# Reading a minibinder interface on a sulfur carrier protein

The binder covers a surface of short strands and flanking loops on the bacterial molybdopterin synthase sulfur carrier subunit. The strands offer mostly nonpolar side chains, while the loops add charged groups, backbone hydrogen-bonding partners and a glycine-rich C-terminal tail.

Target sequence: MATVIIPAPLRVFSNGESKAEVPGATLGALLRALDDRYPGIYDRVVAEGRVRPELAIAIDGEAASYSLHEPLRPNADITIIPAIGGG

Starting minibinder, 91 residues: SPIAEEDAEELLEELKAKYLPKAEKIYQKKGKEEGMSDAEIRILIQHLESGMDYNAKEARKRASTREEFIKIFIERMTKDNKVFAEVIANQ

The two are predicted to dock like this:
Amino acid sequence: MATVIIPAPLRVFSNGESKAEVPGATLGALLRALDDRYPGIYDRVVAEGRVRPELAIAIDGEAASYSLHEPLRPNADITIIPAIGGG
Amino acid sequence: SPIAEEDAEELLEELKAKYLPKAEKIYQKKGKEEGMSDAEIRILIQHLESGMDYNAKEARKRASTREEFIKIFIERMTKDNKVFAEVIANQ
């Protein structure tokens, strides 16, 4: 199970929850599992087959332009950070 | 044919040298105003730099000249990142 830190702008989908534990062997699988729990959140994070570029994703504290196929360790820490300035 | 990988890498280094310091200044200011931690601000700066790496690769797919590379790179970065767009608007 990975731990996902959900940023404030997305908590409308998570009923105010700031953390969720969800399964997923890849980033894409994890985001779909998150959407199974919180419908609508996948489309707010993913567009056109990739993470929306205005969102930063950190896996275990490191940001990069991760693909949806990025493998995750069993207890990965995922942080979603929206762009500064509403973008 | 696309510009050489070596030329694209050189241009990317120049673009980072030109724009990253200005973007970092904006992230530090706005991040602190929004109550972000130093670690969160660092993540946003890392994200910008990795987006520059990504968009340099995308620009190279279409660009046959240095001028085309820079144009496509700036267009893609401005669409992707509002802090970068602010840096461009203020130059």

Helix 2 of the binder lies across target Ala56, Ala58 and Ile81, and reaches the target loops bearing Arg50, Pro53 and Ala63 to Ser65. Binder helices 1 and 2 and their connecting loop gather around Ile84 in the target's tail.

All structures here, and all gains, losses or unchanged outcomes, are estimated by computation and not measured. Each variant makes substitutions in the binder and is compared with its parent, the best design up to that point.

## 1. E34K/L44V

The E34K/L44V variant is inferior to the parent by the score. Binder Leu44, on helix 2, rests against target Ile81 and Ile84, whereas Glu34 on helix 1 only grazes the tail. The variant has no reliably modelled pose. The shorter valine may fail to span the isoleucines, but its effect cannot be separated from the charge reversal.

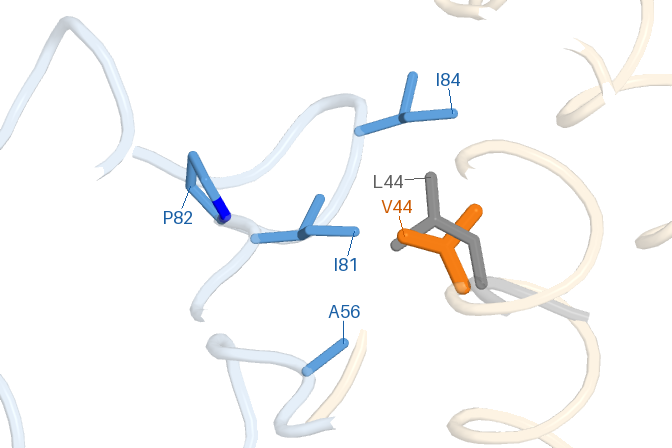
L44V is shown with the old side chain in gray, the new one in orange, and target Ala56, Ile81, Pro82 and Ile84 in blue. The close-ups each come from a single predicted structure, whose polar contacts are dashed; the text goes by what most predictions agree on, which may be fewer bonds.

## 2. Y54E

With Y54E, the design is expected to be a weaker binder. Tyr54, on binder helix 2, lies against target Arg50. Glutamate might seem a natural partner for arginine, but no dependable pose emerges to show a salt bridge. Perhaps the broad aromatic face suits Arg50 better than an opposite charge does.

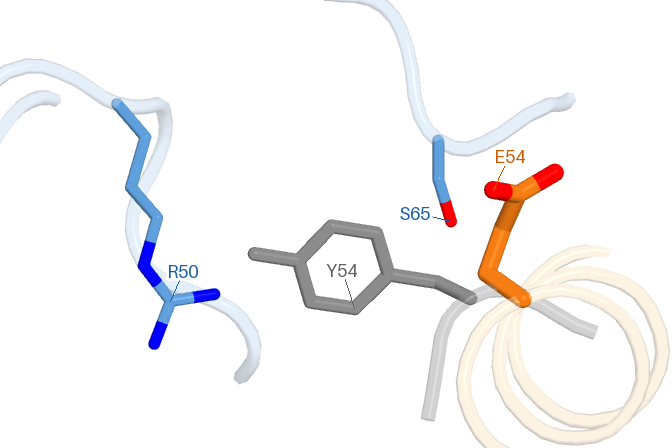
Y54E is shown beside target Arg50 and Ser65.

## 3. L44I

L44I is inferior by the score. Isoleucine matches leucine in size but branches closer to the backbone, which plausibly spoils the fit against target Ile81 and Ile84. Its own contacts are unknown, because the variant cannot be placed with confidence.

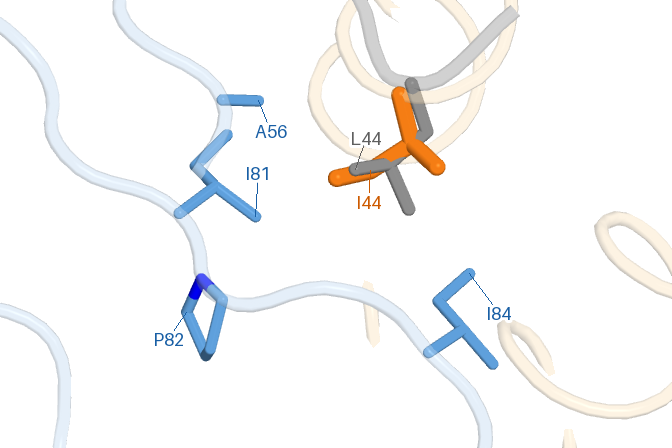
L44I is shown with target Ala56, Ile81, Pro82 and Ile84.

## 4. G31Y

G31Y gives what is expected to be a weaker binder. Gly31, on binder helix 1, makes only glancing contact with target Ile84. A tyrosine could crowd the tail or neighboring binder residues, although the variant's placement is too uncertain to confirm a clash.

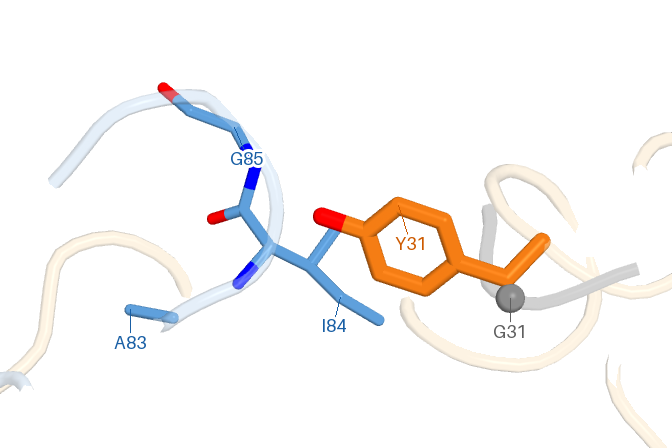
G31Y is laid onto the parent's pose near target Ala83, Ile84 and Gly85.

## 5. R42Y/G51T

By the score, R42Y/G51T is inferior. Both positions lie on binder helix 2, where Arg42 brushes target Gly61 and Gly51 brushes target Ser65. These light contacts do not explain the result, and the variant offers no trustworthy pose to inspect.

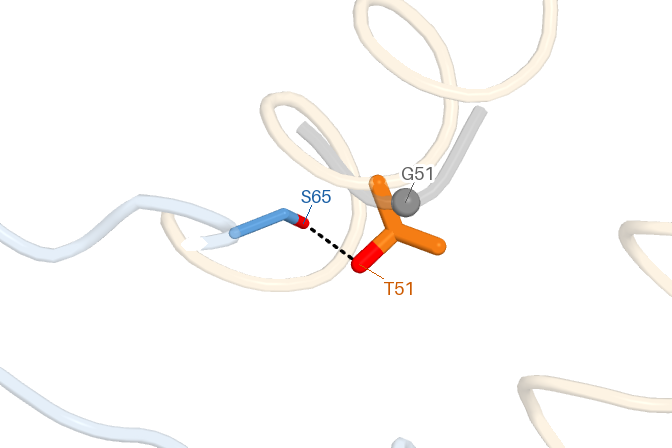
G51T is shown next to target Ser65.

## 6. K30I

The K30I variant is expected to bind more weakly. Lys30, on binder helix 1, leans on target Ile84, a reminder that lysine has a long nonpolar stem. No clear pose is obtained for the variant, but the shorter, stiffer isoleucine may lack the necessary reach.

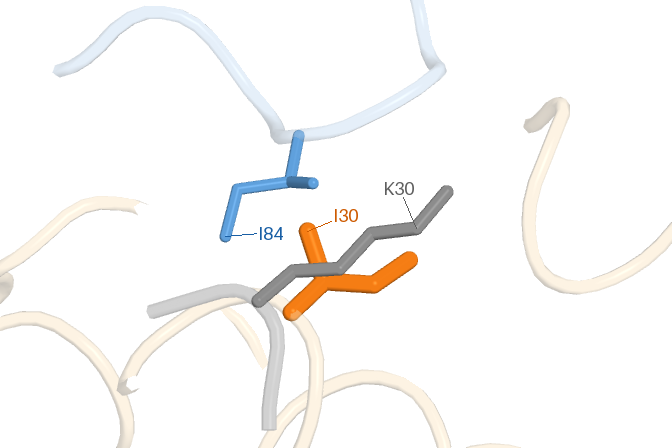
K30I is shown beside target Ile84.

## 7. E9K/Q46A

Together, E9K/Q46A prove inferior by the score. Glu9 on binder helix 1 has no persistent target contact, while Gln46 on helix 2 hydrogen bonds to the backbone of target Ala63. An alanine side chain cannot make that bond. This is a plausible cause, though the pose is unresolved and E9K could also contribute.

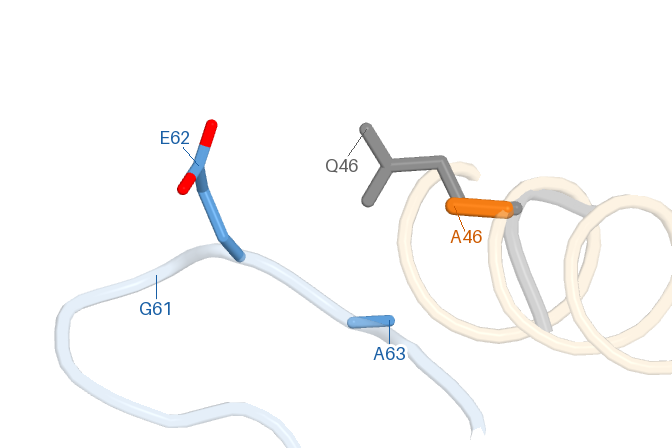
Q46A is shown with target Gly61, Glu62 and Ala63.

## 8. E40M/V83L

Weaker binding is expected for E40M/V83L. Glu40 on binder helix 2 sits against target Ile81, and Val83 on helix 4 skims target Ile84. Extra nonpolar surface looks reasonable beside isoleucines, yet the variant finds no convincing pose, and the contacts leave the loss unexplained.

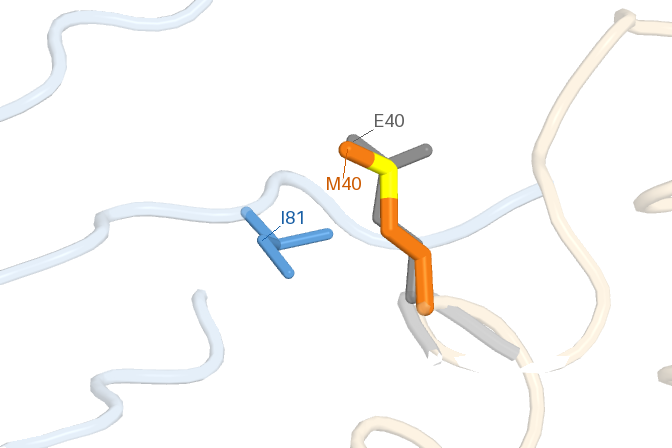
E40M is overlaid on the parent's pose beside target Ile81.

## 9. H47S/Y54I

H47S/Y54I is inferior by the score. On binder helix 2, His47 hydrogen bonds to the backbone of target Pro53 and Leu55 and covers target Ala56, while Tyr54 meets target Arg50. Serine is probably too short to replace histidine, and isoleucine lacks tyrosine's flat ring. The new contacts are uncertain, and either substitution could be responsible.

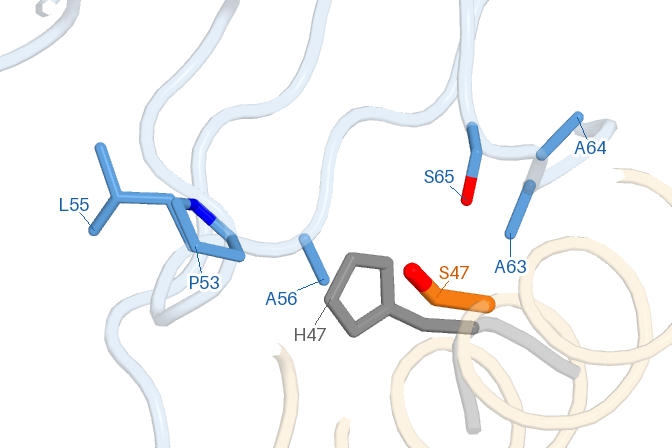
H47S is shown among target Pro53, Leu55, Ala56 and Ala63 to Ser65.

## 10. M36Y

M36Y is expected to be a much stronger binder. Met36, in the loop between binder helices 1 and 2, contacts target Ile84. Tyrosine keeps that contact, extends to target Ile81, and hydrogen bonds to the backbone of target Pro82 and Ala83.

A ring tipped with a hydroxyl appears well suited to this stretch, where nonpolar side chains sit beside available backbone groups. The variant becomes the parent.

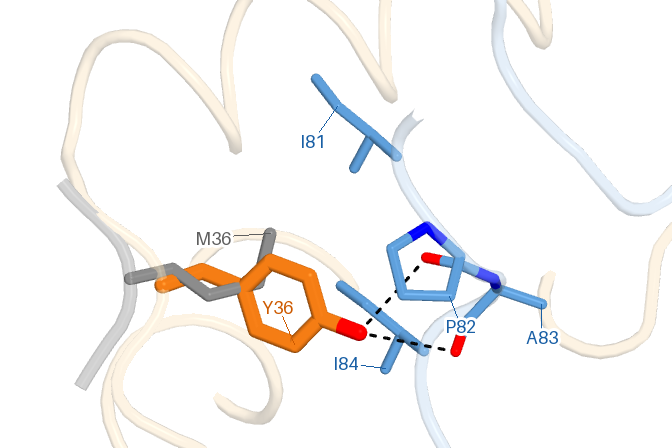
M36Y is shown with target Ile81, Pro82, Ala83 and Ile84.

## 11. D7I/S50G

D7I/S50G is superior by the score. Position 7, on binder helix 1, has no lasting target contact before or after. Ser50 on helix 2 touches target Ala64 and hydrogen bonds with target Ser65, whereas glycine only grazes Ser65. Elsewhere, binder Arg42 gains a salt bridge to target Glu62, and binder Tyr36 loses its bond to target Ala83.

Removing the serine side chain may let the helix settle differently, but neither substitution is tested alone, so neither can take the credit. Both join M36Y in the new parent.

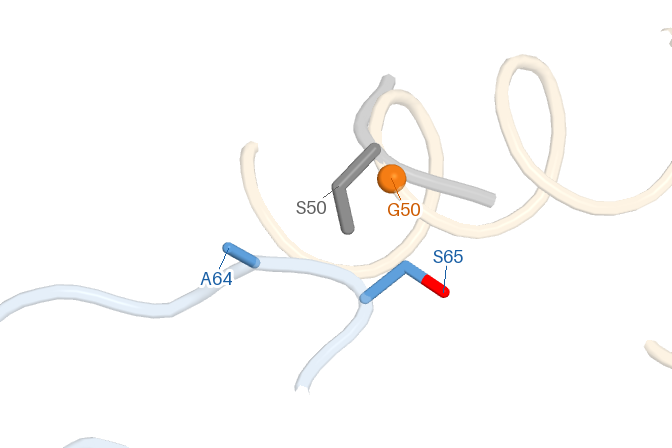
S50G is shown beside target Ala64 and Ser65.

## 12. R42H/Y54R

A much weaker binder is expected from R42H/Y54R. In this parent, binder Arg42 bonds to the backbone of target Gly61 and pairs with target Glu62. Histidine, shorter and mostly neutral, is unlikely to do both. Y54R meanwhile puts a positive charge where tyrosine met target Arg50, inviting repulsion. Without a reliable pose, both explanations remain tentative.

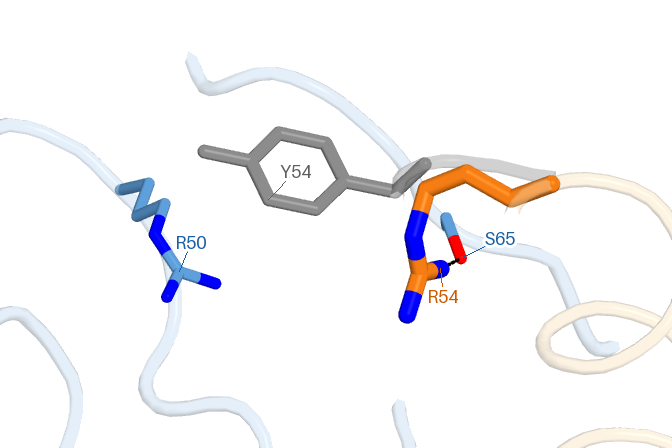
Y54R is shown with target Arg50 and Ser65.

## 13. H47I

H47I is far inferior by the score. Binder His47 here hydrogen bonds to the backbone of target Pro53 and rests on target Ala56. Isoleucine has no polar group for that bond, and the variant's position on the target is unresolved. This single substitution suggests that the site needs polarity as well as bulk, consistent with the earlier variant containing H47S.

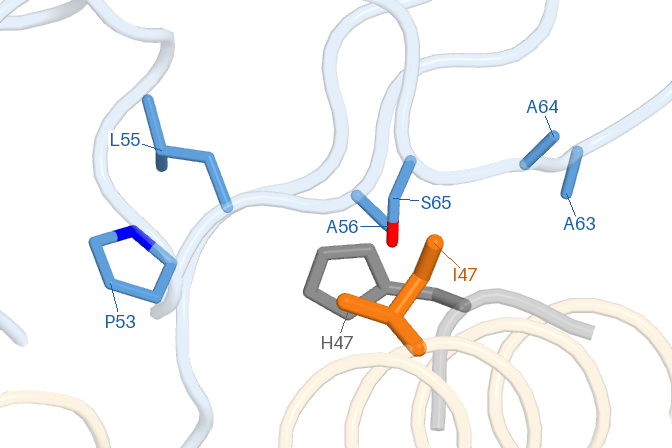
H47I is shown among target Pro53, Leu55, Ala56 and Ala63 to Ser65.

## 14. L44K/D80Y

The L44K/D80Y variant is expected to bind far more weakly. Lysine brings a charge to the spot where binder Leu44 meets target Ile81 and Ile84, and burying it would probably be costly. On binder helix 3, tyrosine replaces the compact Asp80 against target Pro53. No credible pose emerges, and the two effects cannot be separated.

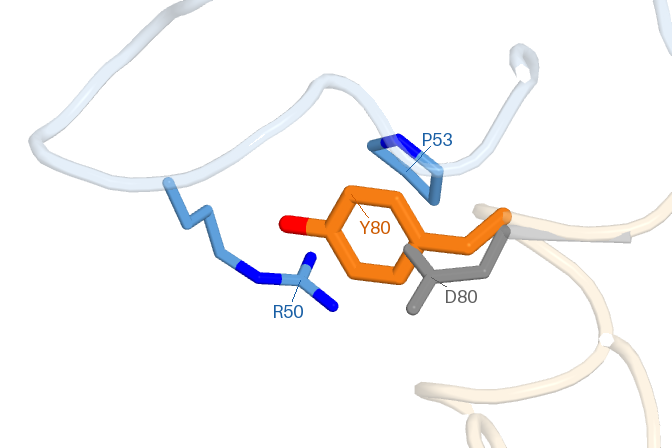
D80Y is laid onto the parent's pose near target Arg50 and Pro53.

## 15. Y27E

By the score, Y27E is superior. Tyr27 on binder helix 1 lies against target Ile84, which the glutamate scarcely reaches. No new contact accounts for the gain. One possibility is that the ring is dispensable with binder Tyr36 nearby, and that glutamate better suits a partly exposed helix. Y27E is carried forward into the parent.

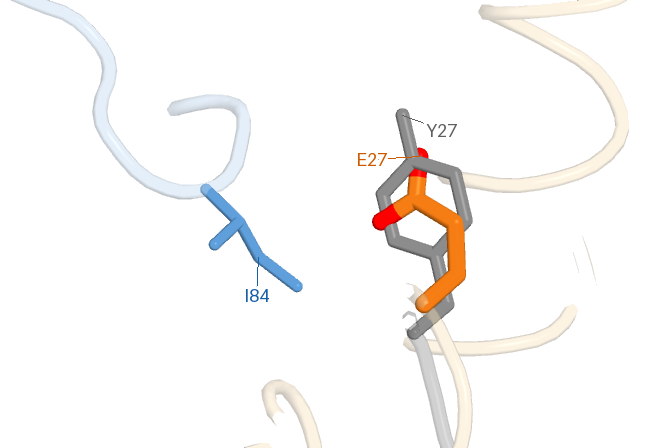
Y27E is shown beside target Ile84.

## 16. Y54D

Y54D is expected to be a weaker binder. The binder's aspartate forms a hydrogen bond to target Ser65, but gives up tyrosine's packing against target Arg50 and makes no salt bridge in its place. Taken with Y54E, this suggests that the ring is worth more here than a negative charge.

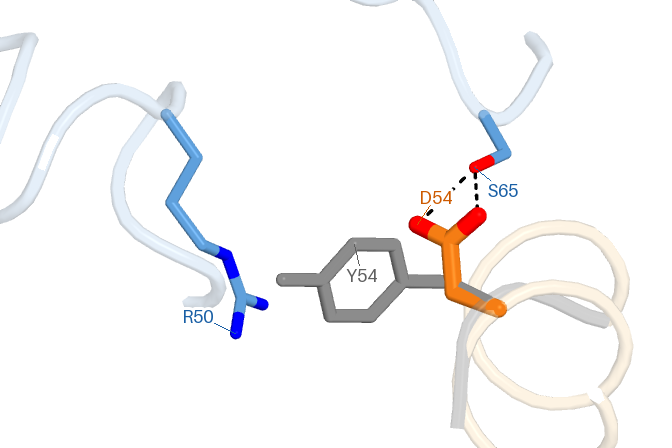
Y54D is shown with target Arg50 and Ser65.

## 17. L44I

Made in the current parent, L44I is far inferior by the score. Binder Leu44 now contacts target Ile81, Ala83 and Ile84, and isoleucine retains the isoleucine contacts but loses Ala83. On binder helix 4, Val83 shifts from target Ile84 to Gly85, and Lys82 gains a backbone-to-backbone hydrogen bond with that glycine.

The altered branching seems to reposition the tail in a way that the added bond does not repay. The parent is retained.

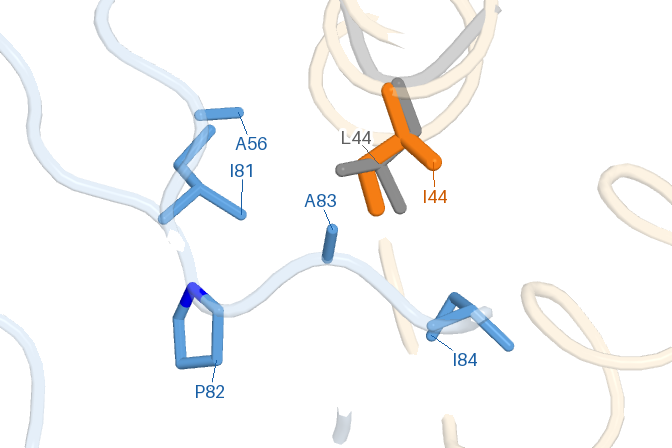
L44I is shown with target Ala56 and Ile81 to Ile84.

## The best design and what the target favors

The best design is variant 15, which carries D7I/Y27E/M36Y/S50G. It is expected to be a much stronger binder than the starting design, and its interface is modelled with confidence.

Final sequence: SPIAEEIAEELLEELKAKYLPKAEKIEQKKGKEEGYSDAEIRILIQHLEGGMDYNAKEARKRASTREEFIKIFIERMTKDNKVFAEVIANQ

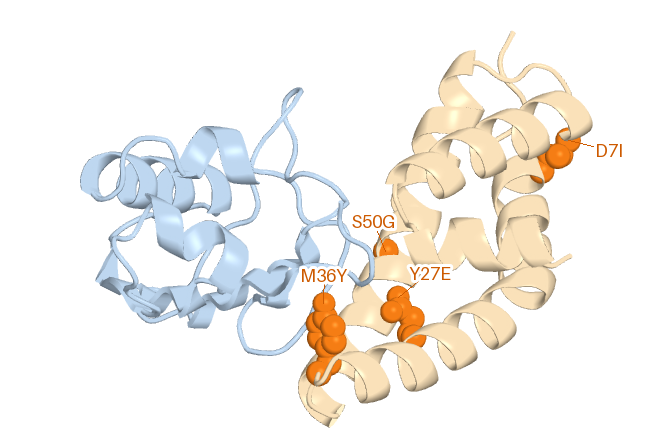
The final complex is shown with the target in pale blue, the binder in pale orange, and side chains that differ from the start as orange spheres.

The predictions favor a closely fitted nonpolar patch around target Ile81 and Ile84. Tyrosine at binder position 36 gives the clearest gain, apparently by combining packing with a backbone hydrogen bond. Position 44 favors the particular shape of leucine, and position 30 favors lysine over isoleucine. Binder Glu40, Ile43 and Val83 complete the patch, though none is tested alone.

Along helix 2, the predictions favor polar side chains long enough to reach the target's loops: His47 for the backbone of target Pro53 and, on the weaker evidence of paired substitutions, Arg42 and Gln46 for target Gly61 to Ala63. Target Arg50 is best served by the ring of binder Tyr54, with binder Asp80 supplying the salt bridge. Glu27 and the Ile7/Gly50 pair are also favored in the binder despite little direct contact.

The changes to avoid, by these predictions, are branching near the backbone at binder position 44, acidic residues at 54, a purely nonpolar replacement at 47 and a bulky ring at 31. A charge at 44 is also suspect. The modelled surface favors side chains that fit its nonpolar shapes while keeping its exposed backbone hydrogen bonded.